The target is a MurR/RpiR family transcriptional regulator from Alteromonadales, possibly just one domain of it: MSLFIKIKALRASLSNSESKLADYTLNNPELIRNQSSIELASAANVSQSSVVKFAQKLGYKGFPEFKFAVVDALNQQSKQETKSTHGIHSSR

The starting binder was a 124-residue nanobody: QVQLQESGGGLVQAGGSLRLSCATSTHLSSLDAVAWFRQAPGKEREFVAVLNLKDDSTDYANSVKNRFTISRDNAKNTVYLQMNSLKPEDTAVYYCAAFNLRRAYDSGKDNINWGQGTQVTVSS

This is the structural model for those sequences.
């Protein structure tokens, strides 16, 4: 959850390359699970240094922490889906 | 449009504390998240802390973990940033931002309302 909020919050302050990474991450988070920093850079049409700068701007040390944050955000999405969104609220 | 007003900035010696306030013009329950960002002269705006207003989860930049705490007061429609053990590196203009998120991950734009900023200066 917090990864996607951070990305959305920083959109206005991102460079053009960082904005491409933000868009790629928001649209393709599942793909990032299996990508290296070089593969992500290529997929988003940016340099590898832009990937590192983007991760650092989000408060991570570098790509490995960013990647774990993507995986964690996807897992939090799955937990949120199973927690209480499915029909349980109909008992008001 | 949600209006945000920061307050509580000022000059403080290193090792000191400040509490910033972000008052919102709407009930916090109508927002998805409130976050703090900062920008020092000559540097890019960076993330500081976020409070998810739907589940109360929080997250912090590594540079401020264990020193800064984000919290809220629903009755006052206010989100706080408690800043302890301040360092000269924390000197910046601090901004709060309010979010209405349509989806957890989506490339959407224009869902952020910013405050005017409050200056925090940490002297050695």
């Amino acid at each position: 959850m917090s990864l996607f909020i951070k990305i959305k919050a920083l959109r206005a302050s991102l460079s053009n390359s960082e904005s491409k990474l933000a868009d790629y991450t928001l649209n393709n988070p599942e793909l990032i699970r299996n990508q290296s920093s070089i593969e992500l850079a290529s997929a988003a049409n940016v340099s590898q240094s832009s990937v590192v700068k983007f991760a650092q701007k989000l408060g991570y040390k570098g790509f490995p922490e960013f990647k774990f944050a993507v995986v964690d955000a996807l897992n939090q999405q799955s937990k949120q889906e199973t927690k209480s969104t499915h029909g349980i609220h109909s008992s008001r | 449009q949600v209006q945000l007003q920061e307050s509580g900035g000022g000059l403080v010696q290193a090792g000191g504390s400040l509490r910033l306030s972000c008052a919102t013009s709407t009930h916090l329950s109508s927002l998805d998240a409130v976050a703090w960002f900062r920008q020092a002269p000559g540097k890019e705006r960076e993330f500081v802390a976020v409070l998810n207003l739907k589940d109360d989860s929080t997250d912090y930049a590594n540079s401020v973990k264990n020193r800064f705490t984000i919290s809220r007061d629903n009755a006052k429609n206010t989100v706080y940033l408690q800043m302890n053990s301040l360092k000269p590196e924390d000197t910046a203009v601090y901004y709060c931002a309010a979010f209405n998120l349509r989806r957890a991950y989506d490339s959407g734009k224009d869902n952020i309302n910013w405050g005017q900023g409050t200056q925090v200066t940490v002297s050695s």

The site centered on the target's first helix, including F4, I5, K6, K8, A9 and L10, with the N-terminal M1 and S2 and neighboring helices around it. The nanobody met it with its CDR loops and framework residues such as F37 and F47. Numbering is sequential along each chain and follows no antibody scheme. Each effect described rests on a prediction of the interface, so structures and outcomes alike were computed rather than measured.

The CDR3 mutations F99L, Y105E and D106S together ranked worse than the start. F99 had rested on target A9 and Y105 on F4 and P29, while D106 only grazed the target. The variant could not be placed reliably, so the contacts offered no explanation.

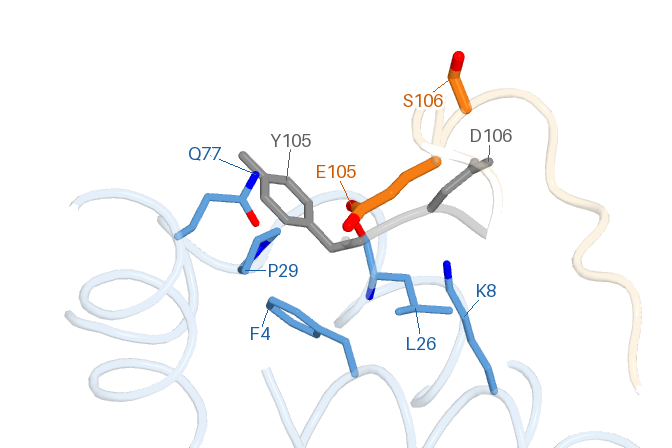
Y105E and D106S overlaid on the earlier pose near target F4, K8, L26 and P29, with old side chains gray, new ones orange and target residues blue. Here and below, any dashes link polar atoms that lie close in one sampled model; the text goes by what most predictions agree on, which may be fewer bonds.

S107A, also in CDR3, left the ranking about the same. A backbone hydrogen bond with target R11 gave way to faint contact with L26 and N27, suggesting that the bond mattered little.

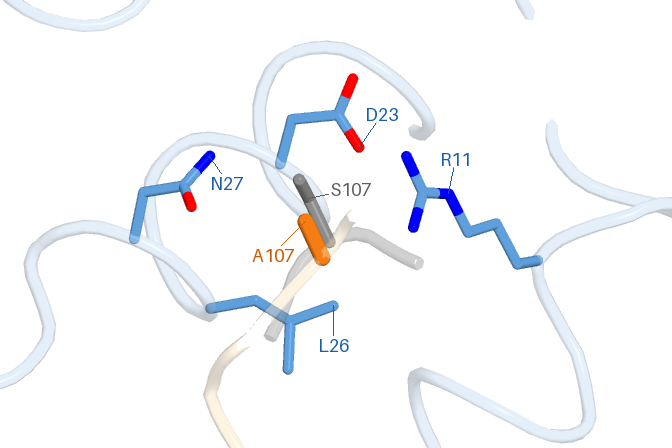
S107A beside target R11, L26 and N27.

Pairing Y105N with S107P was computed to be neutral. N105 kept target P29 but lost F4, and P107 gave up the bond with R11. Binder D110 gained a salt bridge with target K8, which may have compensated.

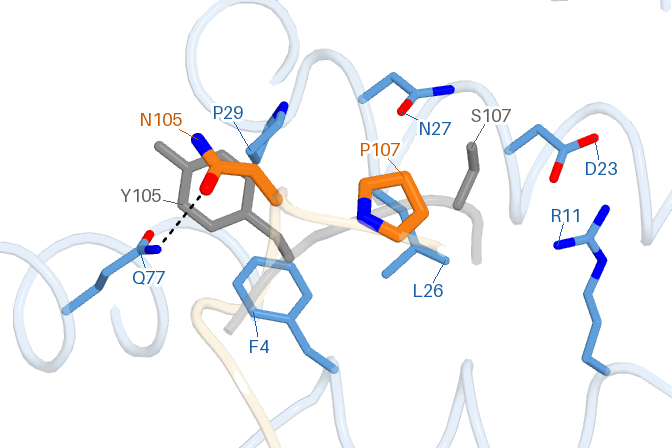
Y105N and S107P near target F4, R11, N27 and P29.

T58S and D59F in CDR2, combined with F99L, ranked better and became the working design. D59 had hydrogen bonded to target S2 and formed a salt bridge with K6. In a shifted pose, F59 lay against M1, K6 and L58, while binder F47 moved from K6 to A9 and L10. S58 only brushed M1, and L99 kept A9. A ring plausibly suited this largely nonpolar patch, though no mutation was tested alone.

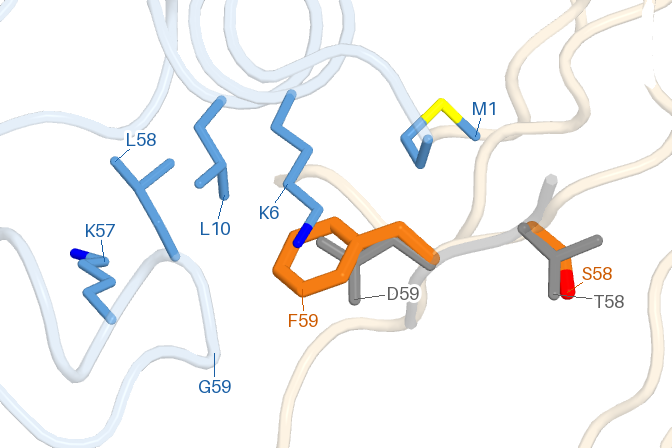
D59F and T58S near target M1, K6 and L58, with the old binder overlaid on the new pose.

A33R in CDR1 was computed to be strongly unfavorable. The alanine had sat just within reach of target I5, and with arginine no dependable pose emerged. A long, charged side chain probably did not fit beside that hydrophobic residue.

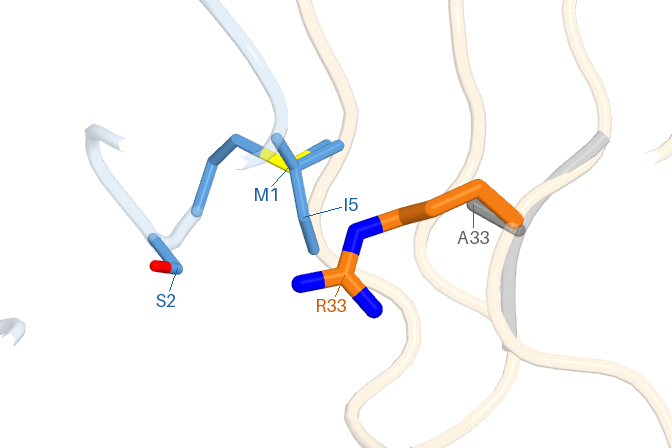
A33R overlaid on the earlier pose near target M1, S2 and I5.

I112W in CDR3 ranked far better and joined the working design. The isoleucine had no lasting contact in the preceding design, whereas tryptophan covered target K8 and A9 and hydrogen bonded to the K8 backbone. Binder V50 and L99 lost A9 and Y105 lost L26, while V50 gained M1. The indole seemed well suited to an exposed helix, offering both a broad face and an NH donor.

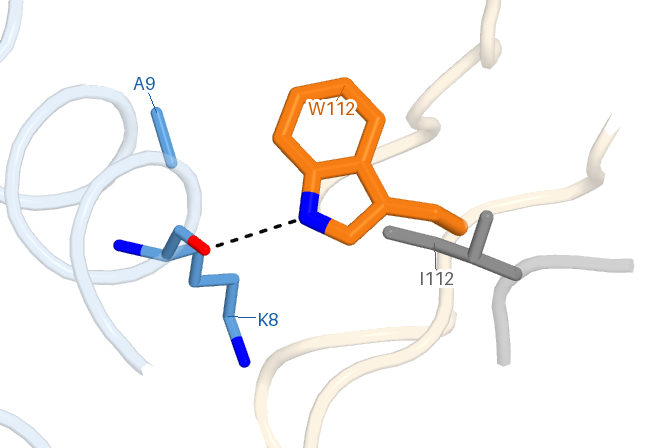
I112W at target K8 and A9, with the old binder overlaid on the new pose.

With A104Y in CDR3, the ranking hardly moved. Tyrosine reached target F4 and Q77 where alanine had only skimmed K8, but the added contact brought no predicted benefit and was not kept.

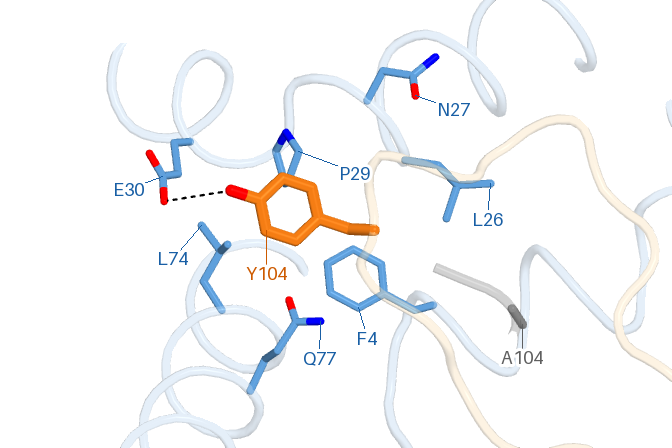
A104Y near target F4 and Q77, with the old binder overlaid on the new pose.

K54R in CDR2, with the reversions F59D and L99F, ranked far worse. R54 settled against target Q80, and F99 added I5 to its contact with K8. D59 regained the K6 salt bridge but gave up the ring's packing against M1, L10 and L58, which was the likeliest cost.

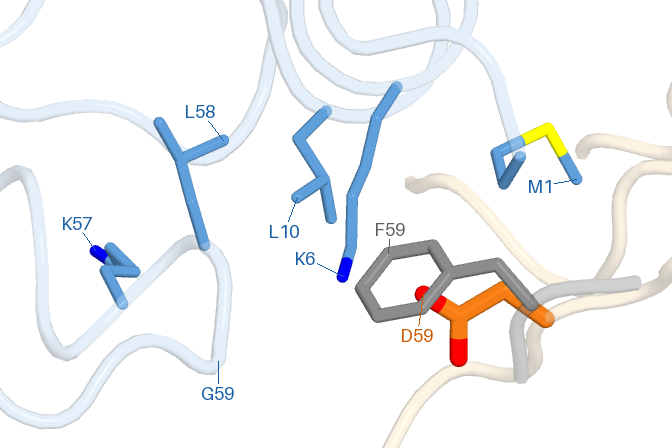
F59D near target M1, K6, L10 and L58.

The CDR2 mutation V50Q was computed to be highly unfavorable. Valine had nestled against target M1 and I5, and the glutamine variant had no trustworthy pose. A longer, polar side chain was presumably a poor match for that snug, greasy spot.

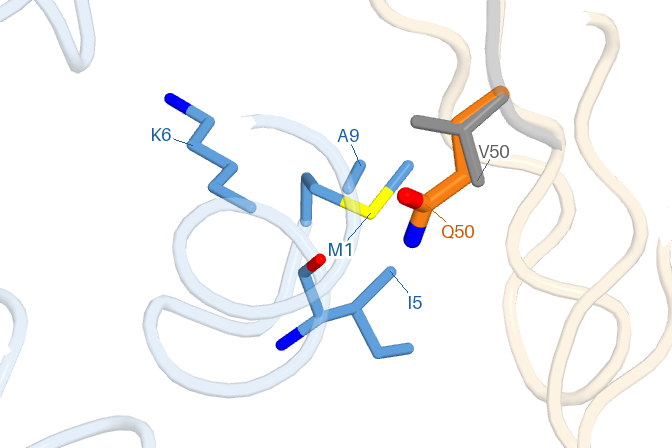
V50Q overlaid on the earlier pose near target M1 and I5.

A variant carrying K54T, F59Y and R103Y ranked worse. Residue 54 still only grazed target Q80, and residue 103 in CDR3 stayed clear of the target. Y59 held M1 and K6 but lost L10 and L58, hinting that the hydroxyl displaced the ring from the leucines.

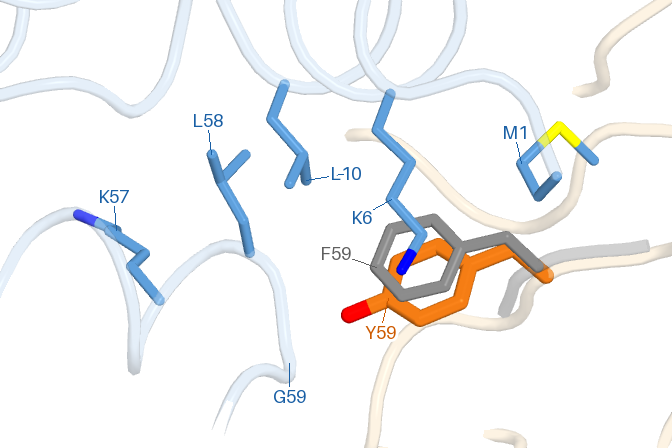
F59Y near target M1, K6, L10 and L58.

Together, V50F, S58V and the CDR3 mutation N111F ranked far worse. F50 added target A9 to M1 and I5, V58 stayed marginal, and F111 lost a faint contact with K8. The pose moved, pulling binder A33 off I5 and N52 off M1 and I5, while W114 reached A12. The bulk at position 50 may have pried its neighbors away.

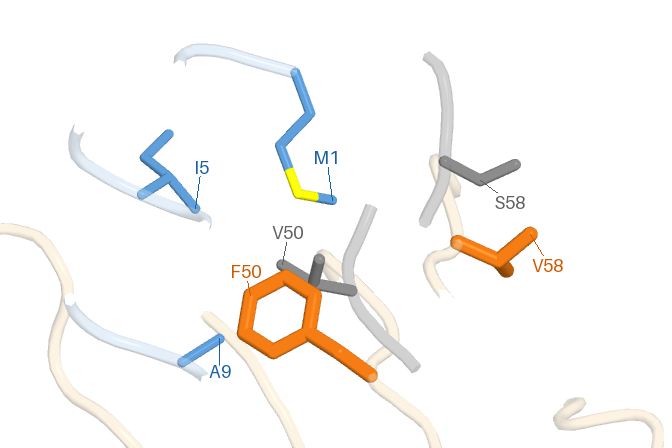
V50F and S58V near target M1, I5 and A9.

F59Y, this time with L99I and R102A in CDR3, was computed to be unfavorable. I99 kept target K8, and residue 102 made no stable contact in either form. Y59 retained K6 and hydrogen bonded to the backbone of K57 and G59, but left M1, L10 and L58. The polar bonds apparently did not repay the lost packing.

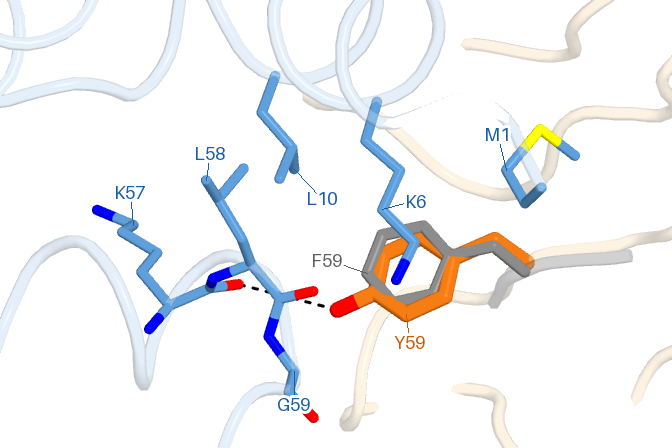
F59Y among target M1, K6, L10, K57, L58 and G59.

N52D in CDR2 and G108F in CDR3 ranked better, and both entered the working design. D52 kept asparagine's contacts with target M1 and I5 and added a hydrogen bond to the S2 backbone, while binder D55 gained one to the M1 backbone. G108 had scarcely reached R11, but F108 lay against F4, P29, L74 and Q77, its backbone hydrogen bonding with K8 and L26. The ring appeared to fill a mostly hydrophobic hollow between helices.

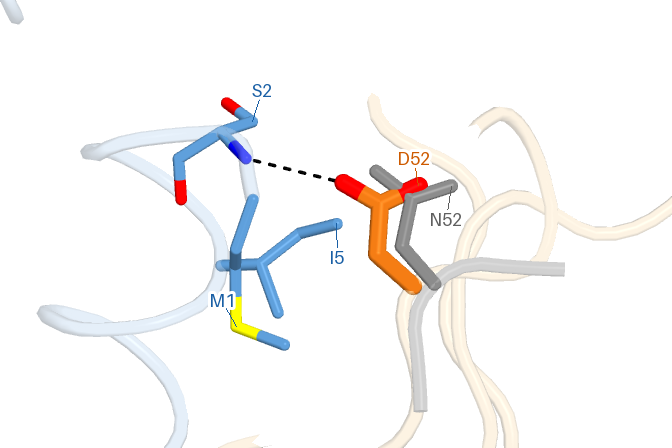
N52D beside target M1, S2 and I5.

The CDR3 pair S107G and D110S made no appreciable difference. Residue 107 stayed on the fringe of target L26 and N27. Residue 110 kept its backbone hydrogen bond with K8, which evidently did not need an acidic side chain.

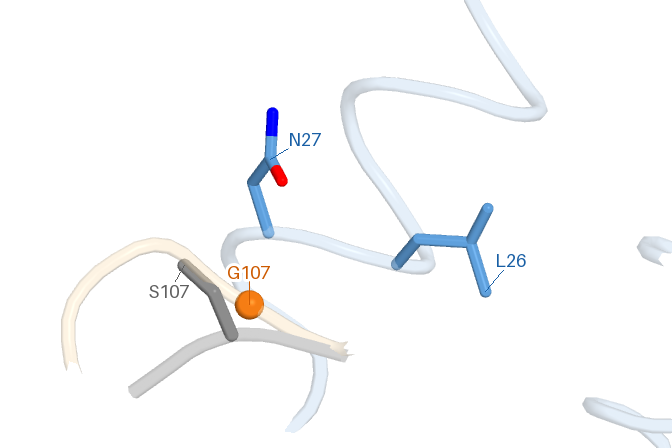
S107G beside target L26 and N27.

Combining S58R, F59K and S107V ranked worse. V107 gained firmer contact with target L26 and N27, and R58 remained peripheral. K59 kept M1 and L10 but lost target K6, perhaps through repulsion between like charges. Binder V50 also lost I5, and L101 lost F4.

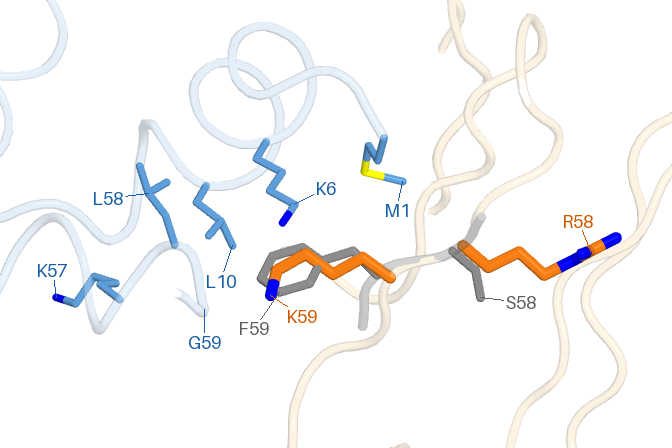
F59K and S58R near target M1, K6 and L10.

The reversions D52N and F108G, together with W112V, were computed to be strongly unfavorable. N52 lost the bond to target S2, and neither G108 nor V112 held on to the target. The pose shifted, taking binder A33 and V50 off I5. Removing both large rings probably did most of the damage, though their shares could not be separated.

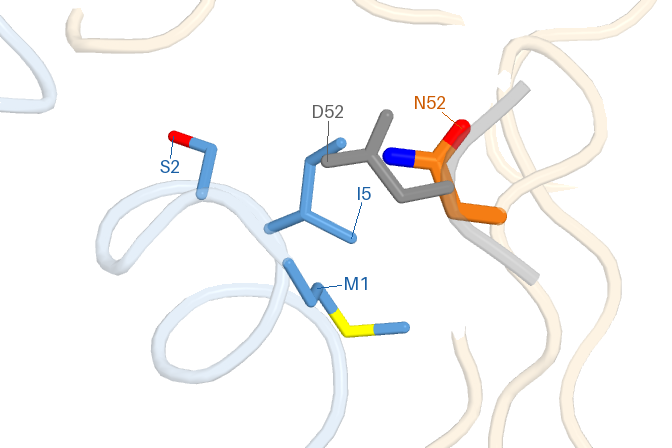
D52N beside target M1, S2 and I5.

D106L ranked about level with the working design. The aspartate had hovered near target L26 through E30, whereas leucine leaned on F4 and L26 and made a backbone hydrogen bond with K8. The contacts did not explain why this brought no gain.

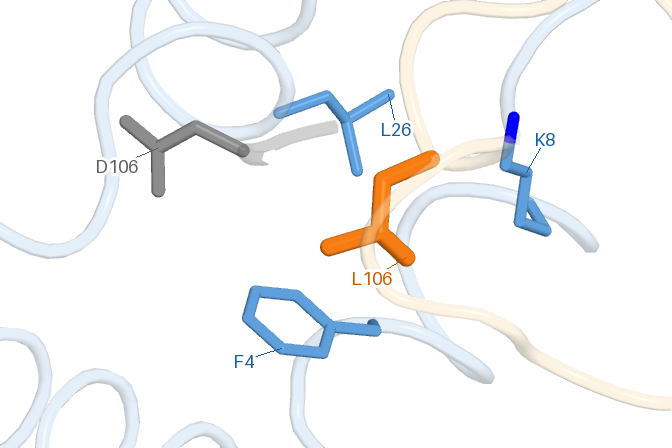
D106L near target F4, K8 and L26, with the old binder overlaid on the new pose.

In CDR3, L99F, L101T and S107D together ranked worse. L101 had lain against target F4 and I5, with a backbone hydrogen bond to Q77, but T101 only brushed K8, as did D107. F99 added I5, yet the pose shifted, binder V50 lost I5 and D52 lost its bond to S2. The shorter, more polar threonine was a plausible cause.

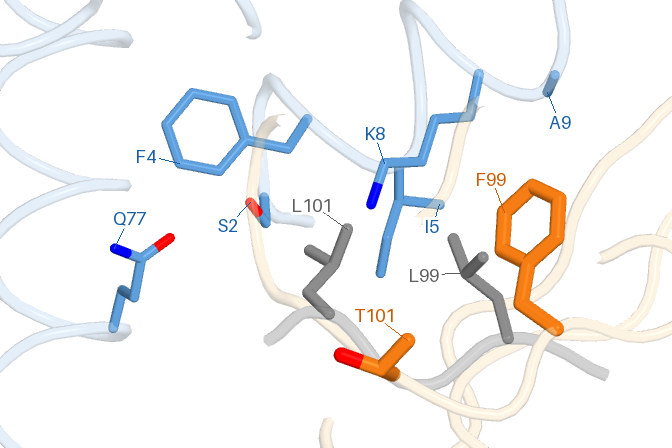
L101T and L99F near target F4, I5, K8 and Q77.

D52G was computed to be essentially neutral. Glycine gave up the packing on target M1 and I5 and the bond to S2, leaving only a trace of contact with M1. This suggested that the earlier gain from N52D and G108F came mainly from the phenylalanine.

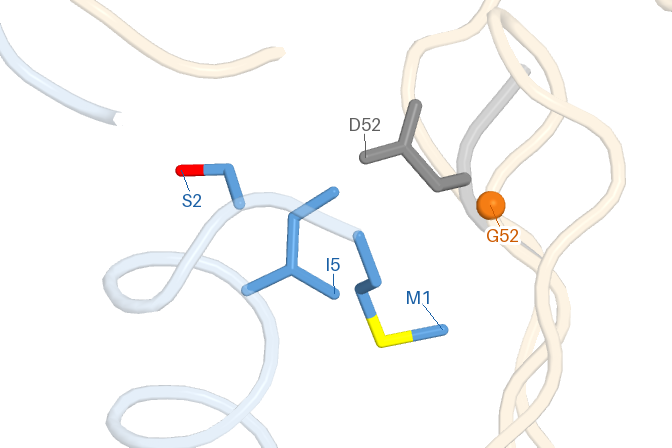
D52G near target M1, S2 and I5.

The best design carried N52D, T58S, D59F, F99L, G108F and I112W, and it ranked far better than the start, with a confidently predicted interface: QVQLQESGGGLVQAGGSLRLSCATSTHLSSLDAVAWFRQAPGKEREFVAVLDLKDDSSFYANSVKNRFTISRDNAKNTVYLQMNSLKPEDTAVYYCAALNLRRAYDSFKDNWNWGQGTQVTVSS

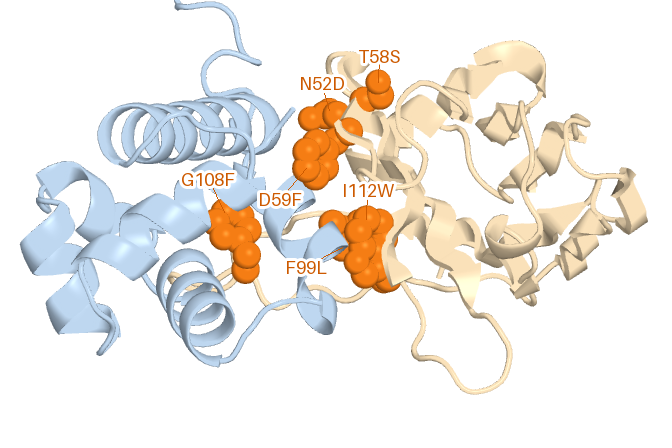
The whole final complex, with the target pale blue, the binder pale orange and side chains that differ from the start as orange spheres.

For this target, the predictions favored hydrophobic coverage of the first helix and the hollow beside it. The clearest case was tryptophan at binder position 112, lying over target K8 and A9 and bonding to the backbone. Phenylalanine at 108, against F4, P29 and L74, and at 59, against M1, K6 and L10, also appeared to carry the interface, as did leucine at 101 on F4 and I5, although these were only changed alongside other residues. Beside target I5, small nonpolar side chains were preferred: alanine at binder position 33 and valine at 50.

The predictions argued against arginine at 33, glutamine at 50 and probably a ring there, and every variant that swapped F59 for a charged residue or tyrosine ranked worse. Binder positions 52, 104, 106, 107 and 110 tolerated change, and extra contacts at 104 or 106 did not improve the ranking.